# Shaping a helical minibinder against glycine cleavage H-protein

A lone tyrosine is the only aromatic residue in the site considered here, a surface of strands and acidic loops on the glycine cleavage H-protein from Aerococcaceae. A 76-residue minibinder lays two helices across it.

Target sequence: MKKGLSTMKRYGNQLWVQVVGPDRYRIGMTDQLQCDAGDISYANIAPLGALDVDDTLVNLEASKAAIEVASPLKGQVVARNEAAETNPGLLDSKNPSDHWLIELSQVDTQAFEALAEEE

Starting binder sequence: SERLRRAVRRLKAEFVGLMAELHATRVEIEALEGDGGARRRVEELKARLGRLFARSSAVFTEHVDTRRELKAVEAQ

Backbone model:
């Protein structure tokens, strides 16, 4: 996997955030969130449309806990991992293509750059 | 917009309660699974889990819709 500045992940609220295109930010599960949750049996992911900082990005029911994860960024939800709502085991995978949650547009670049560079 | 703020708070509280019930129900299922003497109870709990899941999804959607309405009203 290439690691350039535009592909570097940043972190907030136990989620990773990665630029995947012009004004397009993919957000997904960190290793720590997966560890804290355990095996995931249910996920309810934010619907398409407006999402503010601290709005619920995902609700998880998992073997260790029920977890509500808030959004670290404001933006517009333009894509959702709908497969993970029907098959929540995808969120247990270490593959980012499986455990992503949403993609945002209309994100303030400075807000993204303020997110932590390390988990 | 005071009515909408109350609705947002009510829906959030309901959702949080449903998530707690989902978790408790799933924990009970796991504690009983593999016990052949508890098969009927496990089936009942799984049906309850399905109803809780459906309700929690509906409440979550309503909460999001209501919160979006509140923000639109407050931006006027």
């Amino acid at each position: 996997m290439k690691k350039g500045l535009s592909t570097m992940k940043r972190y907030g609220n136990q989620l990773w955030v990665q630029v995947v295109g012009p004004d397009r930010y993919r957000i997904g599960m960190t290793d720590q969130l997966q560890c804290d949750a355990g095996d995931i049996s249910y996920a309810n992911i934010a619907p398409l449309g407006a999402l503010d900082v601290d709005d619920t990005l995902v609700n998880l029911e998992a073997s260790k806990a029920a977890i509500e994860v808030a959004s670290p960024l404001k933006g517009q939800v333009v894509a959702r991992n709908e497969a993970a709502e029907t098959n929540p085991g995808l969120l247990d995978s270490k593959n980012p293509s499986d455990h992503w949650l949403i993609e945002l547009s209309q994100v303030d670049t400075q807000a993204f750059e303020a997110l932590a560079e390390e988990e | 917009s005071e009515r909408l703020r109350r609705a947002v708070r009510r829906l959030k509280a309901e959702f949080v309660g449903l998530m707690a019930e989902l978790h408790a129900t799933r924990v009970e299922i796991e504690a009983l699974e593999g016990d052949g003497g508890a098969r009927r109870r496990v089936e009942e709990l799984k049906a309850r889990l399905g109803r809780l899941f459906a309700r929690s999804s509906a409440v979550f959607t309503e909460h999001v819709d209501t919160r979006r309405e509140l923000k639109a009203v407050e931006a006027q």

All structures and binding outcomes below are computational estimates, and none has been measured. Each variant is built on the best design so far, the incumbent, and is judged against it.

## Variant 1: S56A+K71R

Both mutations lie on binder helix 2, where S56 hydrogen-bonds to target Y42 and K71 forms salt bridges with target D52 and D55. The model says S56A+K71R strengthens the interface, and the pair is carried forward.

Alanine gives up the hydrogen bond, while arginine keeps the salt bridges and also rests against target D52. Its broad guanidinium group may suit the neighbouring carboxylates, although this variant cannot divide the credit between the mutations.

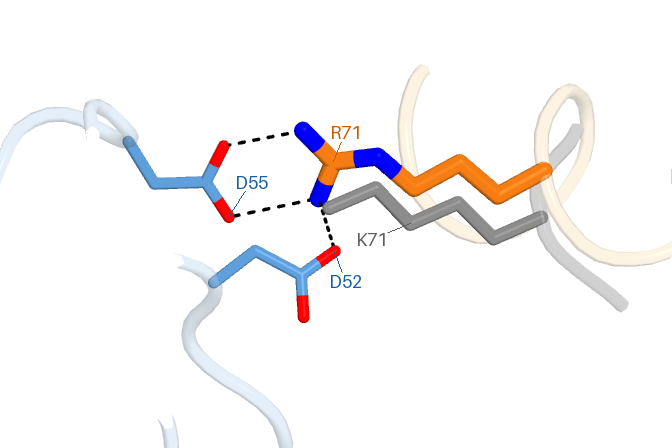
K71R beside target D52 and D55, with the old side chain in gray, the new one in orange and target residues in blue. Only one of the repeated predictions is pictured each time, with dashes for its possible hydrogen bonds; the text follows the consensus of the predictions, so the two can differ.

## Variant 2: F15V

On binder helix 1, F15 lies against target N59. When F15V is introduced, the predicted complex is much tighter, so this variant becomes the incumbent.

Valine only grazes N59, but binder M19 now reaches target N59 and L60, and binder H23 gains a hydrogen bond to the backbone of target A62. Removing the bulky ring probably lets the rest of the helix settle against the strand.

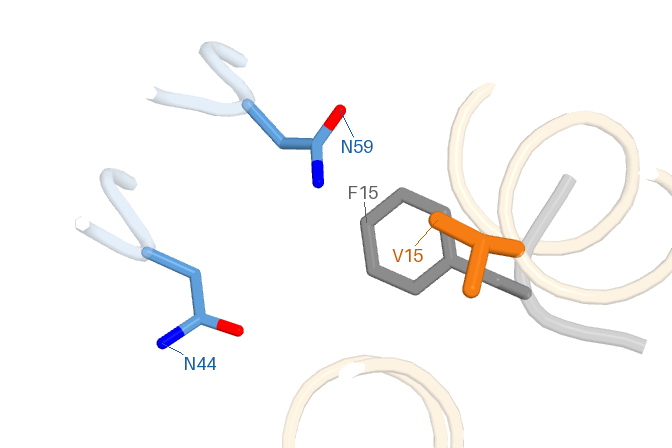
F15V with target N44 and N59.

## Variant 3: A56L

Binder A56 has only glancing contact with target Y42 and N44. For A56L, the computed result is a regression from the incumbent, and alanine stays.

Leucine presses on target Y42, but binder M19 and S57 each lose a contact with that tyrosine, and binder H23 loses its bond to the target backbone. The larger side chain seems to win its place at its neighbours' expense.

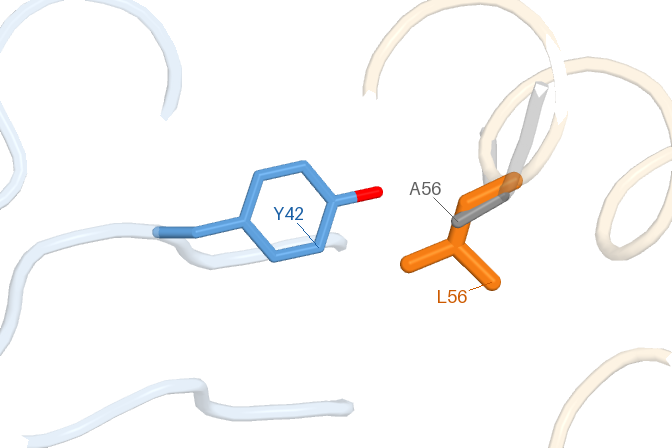
A56L beside target Y42.

## Variant 4: R71S

Binder R71 pairs its positive charge with D52 and D55 in an acidic target loop. Introduce R71S and what you get is a decline in predicted binding, so the incumbent stands.

Serine merely brushes D52, and the salt bridges disappear. A short, neutral side chain presumably lacks both the reach and the charge that this loop calls for.

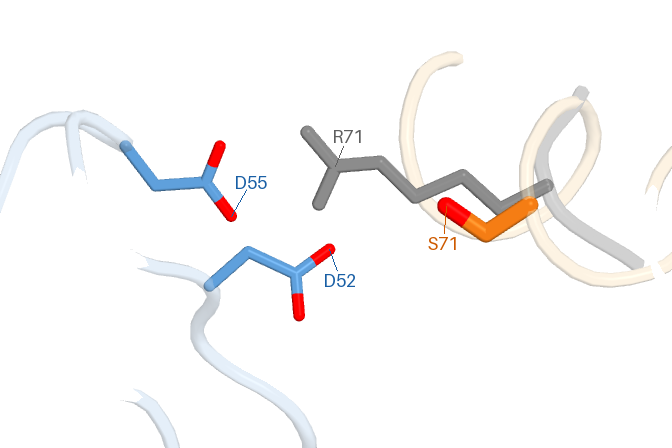
R71S facing target D52 and D55.

## Variant 5: R71K

This mutation restores the starting lysine in place of binder R71, which leans on target D52 and bridges to both D52 and D55. The model says R71K weakens the interface, and arginine is retained.

Lysine keeps the salt bridges but loses the close packing against D52, suggesting that shape matters in addition to charge. Because it isolates position 71, this reversal also supports a contribution from K71R in variant 1.

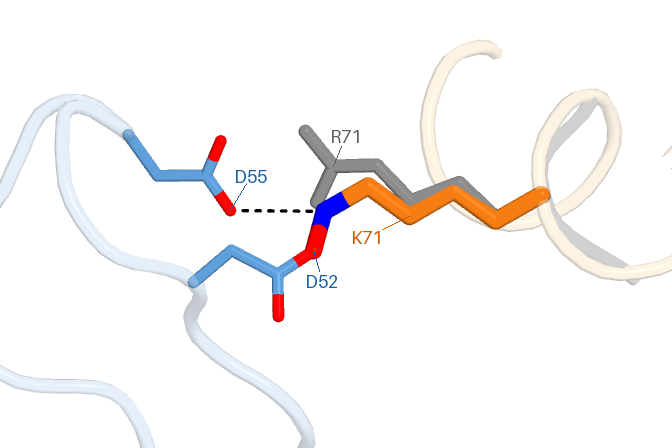
R71K with target D52 and D55.

## Variant 6: L22H+R67K

Binder L22, on helix 1, sits against target Y42, while R67, on helix 2, lies along target D55 and forms a salt bridge with it. When L22H+R67K is introduced, the modelled complex is weaker, and neither mutation is kept.

Histidine still meets Y42 and adds a hydrogen bond to target E61, and lysine preserves the salt bridge. However, binder M19 loses its hold on target Y42, L60 and E61. That lost packing may outweigh the new polar contact, though neither mutation can be blamed alone.

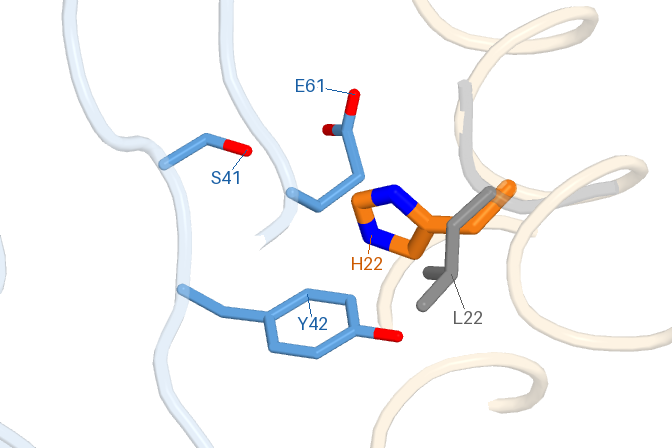
L22H among target S41, Y42 and E61.

## Variant 7: M19F

From the middle of helix 1, binder M19 spans target Y42, N59, L60 and E61. M19F registers as a predicted improvement on the incumbent and is carried forward.

Phenylalanine keeps those partners and adds target N44. On the other binder helix, F53 gains contact with target A43 and N44, and S57 shifts its hydrogen bonding from target Y42 to N44. A rigid, flat ring probably covers these strands more fully than flexible methionine does.

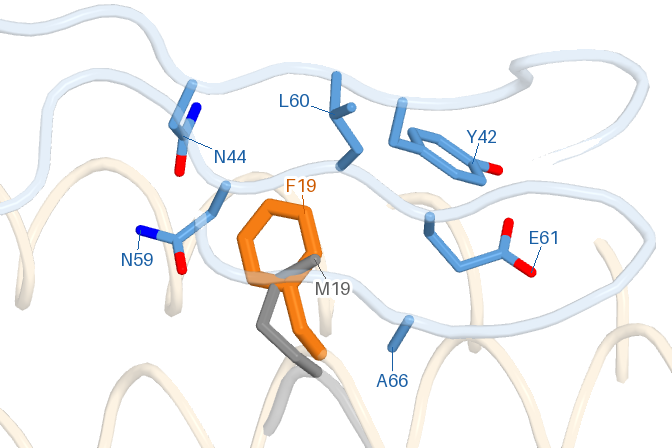
M19F against target Y42, N44, N59, L60 and E61.

## Variant 8: L22N

In the new incumbent, binder L22 nestles against target Y42 and E61. Introduce L22N and the result is a steep decline in predicted binding, so leucine stays.

Asparagine still meets Y42 but no longer E61, and binder F53 draws away from target A43 and N44. Since asparagine is close to leucine in size, the likely problem is a polar amide where the tyrosine ring prefers a hydrocarbon neighbour.

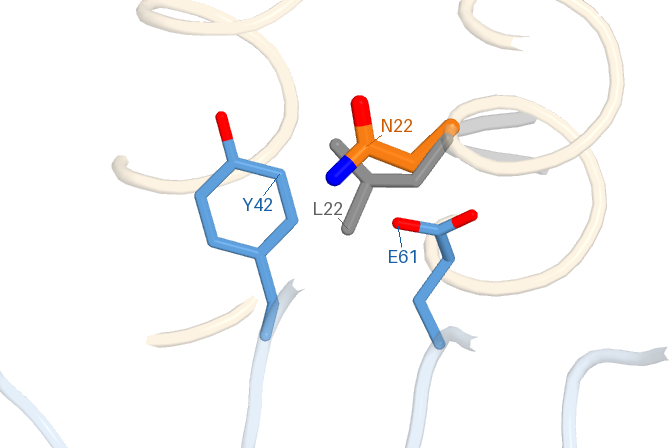
L22N beside target Y42 and E61.

## Variant 9: A56L+R68N

Binder A56 skims target N44, while binder R68 lies over target G49 and hydrogen-bonds to the backbone of the flanking L48 and A50. The model says A56L+R68N greatly weakens the interface, and both mutations are dropped.

Leucine gains no firm contact, asparagine scarcely reaches target A50, and binder F19, R26 and F53 each lose an interaction. Releasing the loop plausibly adds to the damage, but A56L was already unfavorable in an earlier background, so the share due to R68N is uncertain.

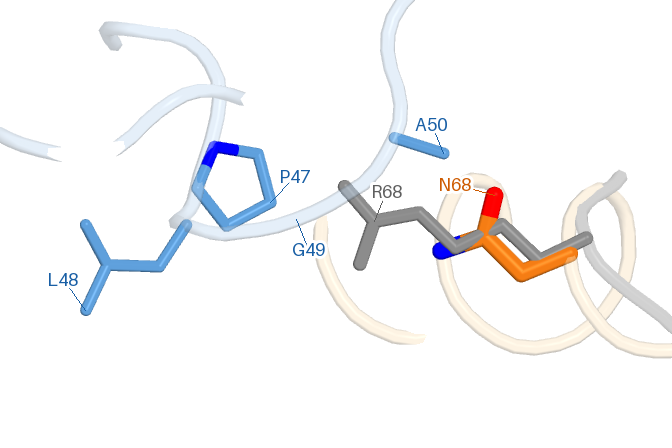
R68N at target P47, L48, G49 and A50.

## Variant 10: L49Y

Binder L49, on helix 2, is just within reach of target Y42. When L49Y is introduced, the complex is predicted to be weaker, leaving the incumbent in place.

The new tyrosine contacts target E61 and hydrogen-bonds to it. Meanwhile, binder R26 loses its packing against target S41, as does binder F53 against target A43 and N44. Binder H23 and R26 already engage that glutamate, so another bulky partner may disturb more than it adds.

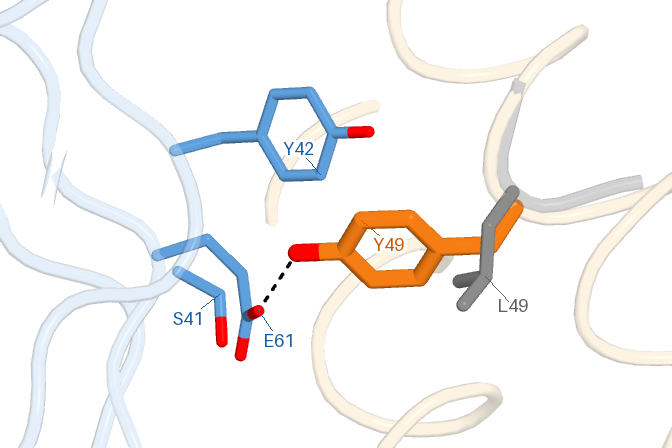
L49Y near target S41, Y42 and E61.

## Variant 11: R68W

Binder R68 holds the target loop through backbone hydrogen bonds to L48 and A50 and contact with G49. For R68W, the prediction is essentially no change from the incumbent, which keeps its arginine.

Tryptophan spreads over target P47, L48 and G49 and retains a hydrogen bond to the A50 backbone. Positive charge therefore appears dispensable here, provided the side chain can cover the loop and donate a hydrogen bond.

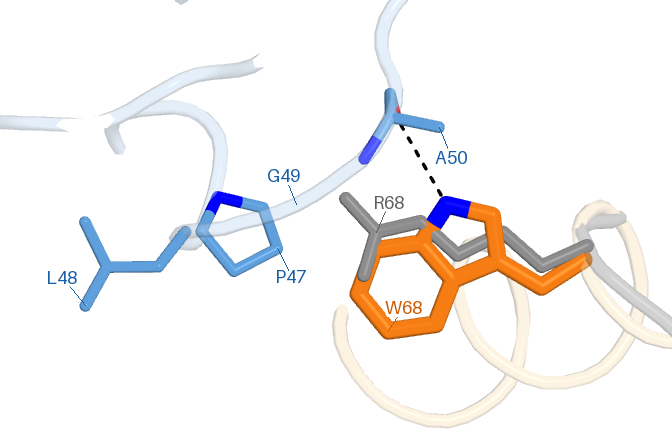
R68W with target P47, L48, G49 and A50.

## Variant 12: L22N+A56Q

Binder L22 rests on target Y42 and E61, and binder A56 lightly meets target N44. Introduce L22N+A56Q and what you get is a large drop in expected binding, so the pair is discarded.

Asparagine is left with a faint contact to E61, and glutamine only grazes target N44 and N59. Binder F19 and F53 both lose N44. L22N alone carries a large penalty and could account for this result, which leaves the effect of A56Q unresolved.

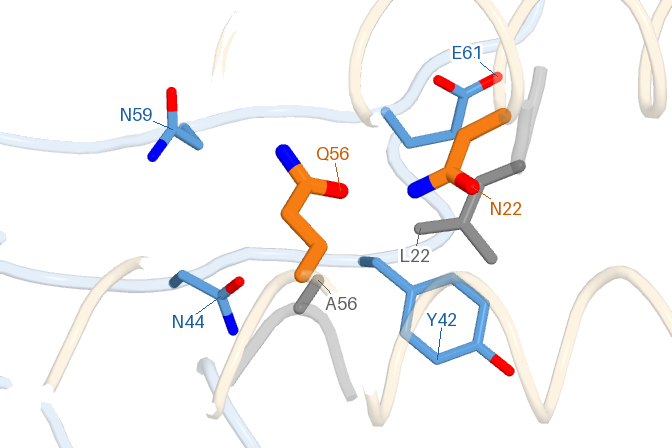
L22N+A56Q with target Y42, N44, N59 and E61.

## Variant 13: R67M

Binder R67 lies against target D55, forms a salt bridge with it and hydrogen-bonds to the backbone of target A50. The model says R67M leaves the interface about as strong as before, and the incumbent is unchanged.

Methionine keeps only the packing against D55. The arginine's polar interactions may bring little net benefit, as often happens when water competes for the same groups.

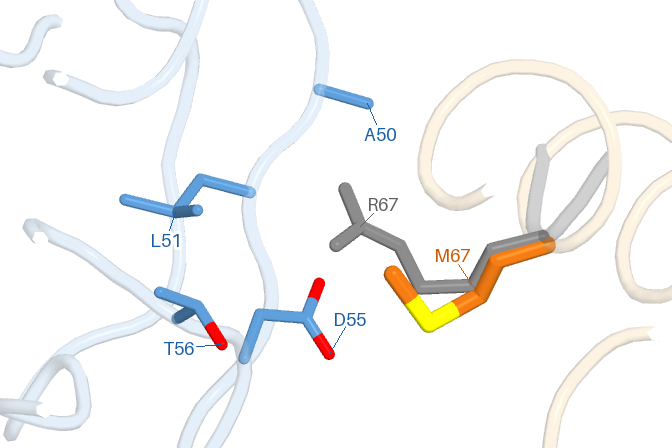
R67M near target A50, L51, D55 and T56.

## Variant 14: L22R

This mutation puts a positive charge where binder L22 contacts target Y42 and E61. When L22R is introduced, the computed complex is far weaker, and leucine remains.

Arginine forms a salt bridge with E61 but abandons Y42. Binder H23 loses its own grip on target E61, and binder F19 loses target N44. The new charge pair apparently displaces an existing partner while sacrificing nonpolar contact with the tyrosine.

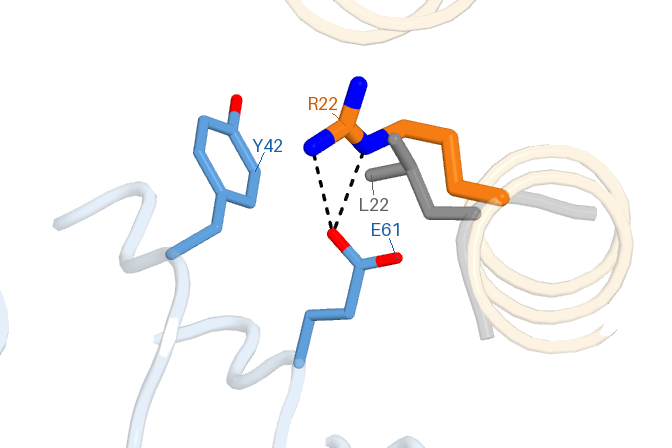
L22R beside target Y42 and E61.

## Variant 15: F60V

On helix 2, binder F60 covers a target patch formed by N44, A46, P47 and T56. F60V comes out as a large predicted regression from the incumbent and is not kept.

Valine reaches only N44, and binder F19 and F53 also lose contacts. The ring probably both fills this patch and steadies the neighbouring aromatics. The same substitution was favorable at binder position 15, which shows how much its effect depends on the surroundings.

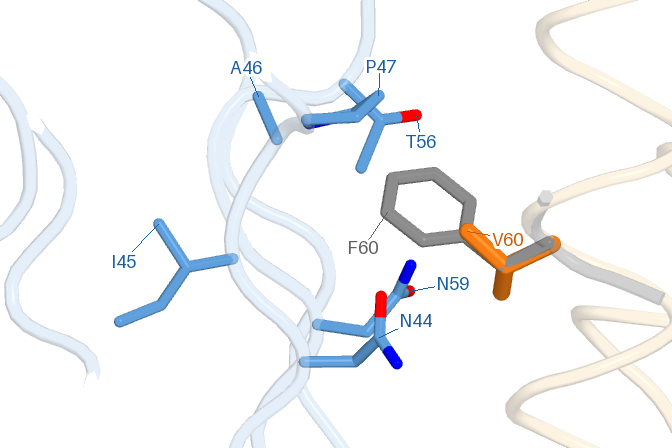
F60V facing target N44, A46, P47 and T56.

## Variant 16: S57E+R67A

Binder S57 hydrogen-bonds to target N44, while binder R67 engages target D55 and the A50 backbone. Introduce S57E+R67A and predicted binding declines, so neither mutation goes forward.

Glutamate makes only marginal contact with N44, and alanine has no lasting partner, although binder V16 now meets target E68. The cost could come from the lost serine bond, from added negative charge near an acidic target, or from truncating residue 67. This variant cannot distinguish among them.

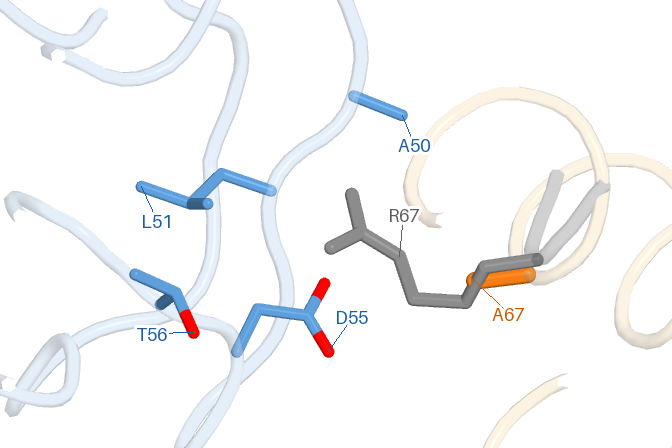
R67A with target A50, L51, D55 and T56.

## Variant 17: F19W

Binder F19 lies across target Y42, N44, N59, L60 and E61. According to the model, F19W leaves the strength of the interface roughly intact, and phenylalanine is retained.

Tryptophan keeps these partners and adds target A43, but binder R26 loses target S41 and binder F53 loses target N44. The position seems to accept a larger aromatic ring, with gains and losses that nearly cancel.

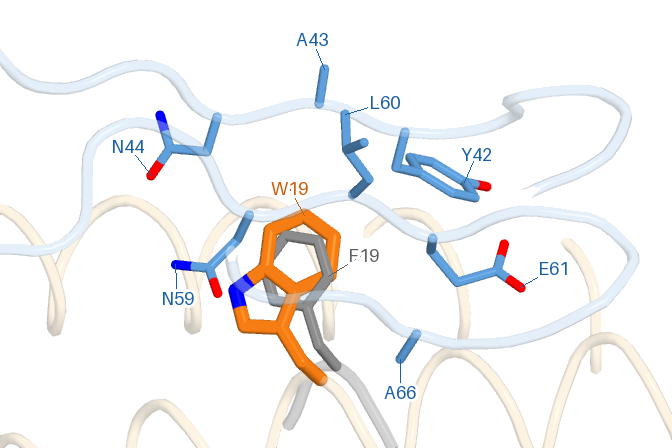
F19W against target Y42, A43, N44, N59, L60 and E61.

## Variant 18: R67H

Binder R67 supplies a salt bridge to target D55 and a hydrogen bond to the backbone of target A50. When R67H is introduced, predicted binding is scarcely different, so the incumbent holds.

Histidine only brushes D55, while binder F60 picks up target I45. Together with R67M, this suggests that the salt bridge at position 67 is optional.

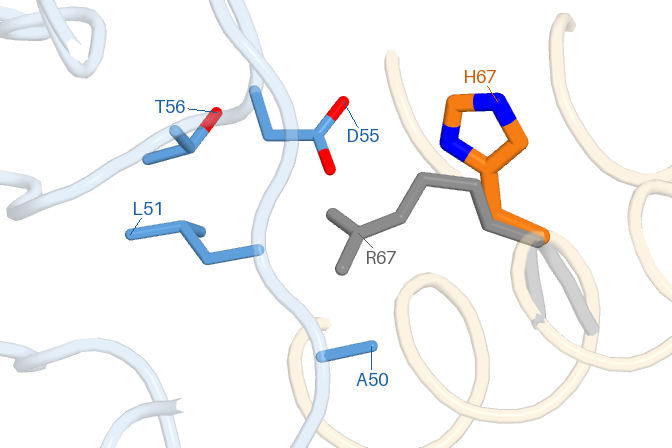
R67H near target A50, L51, D55 and T56.

## Variant 19: V15Y

Binder V15 makes only light contact with target N59. For V15Y, the computed verdict is a regression from the incumbent, and valine stays.

Tyrosine settles against target T56 and N59 with no evident loss elsewhere, so the contacts do not explain the result. It does agree with variant 2 in ranking valine above an aromatic ring at this position.

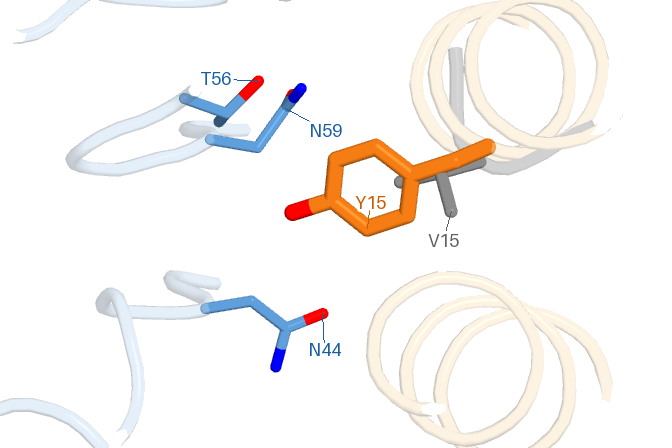
V15Y with target N44, T56 and N59.

## The resulting design

The best design overall is variant 7, which carries F15V+M19F+S56A+K71R and is predicted to bind far better than the starting binder.

Final binder sequence: SERLRRAVRRLKAEVVGLFAELHATRVEIEALEGDGGARRRVEELKARLGRLFARASAVFTEHVDTRRELRAVEAQ

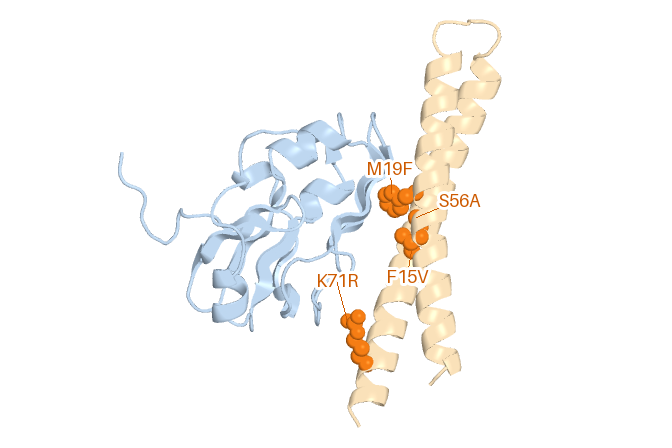
The whole final complex, with the target in pale blue, the binder in pale orange and the side chains that differ from the start as orange spheres.

## What this target wants from a binder

The predictions favor a nonpolar core laid over the target's strands around Y42 and N44. On the binder, this means an aromatic ring at position 19, either phenylalanine or tryptophan, with leucine at 22 and phenylalanine at 60. Binder F53 completes that core, while H23 and R26 engage target E61 and the nearby backbone, although none of those three was varied.

Along the target's loop, the predictions favor arginine over lysine or serine at binder position 71, opposite target D52 and D55. Binder position 68 accepts arginine or tryptophan, both large enough to reach the loop and bond to its backbone. Position 67 is more forgiving, with methionine and histidine serving about as well as arginine.

The binder changes to avoid are polar or charged residues at 22, a small side chain at 60, and added bulk at 15, 49 and 56, where valine, leucine and alanine respectively fare best among the single substitutions compared. In these models, a new contact is seldom worthwhile if it disturbs those that neighbouring residues already make.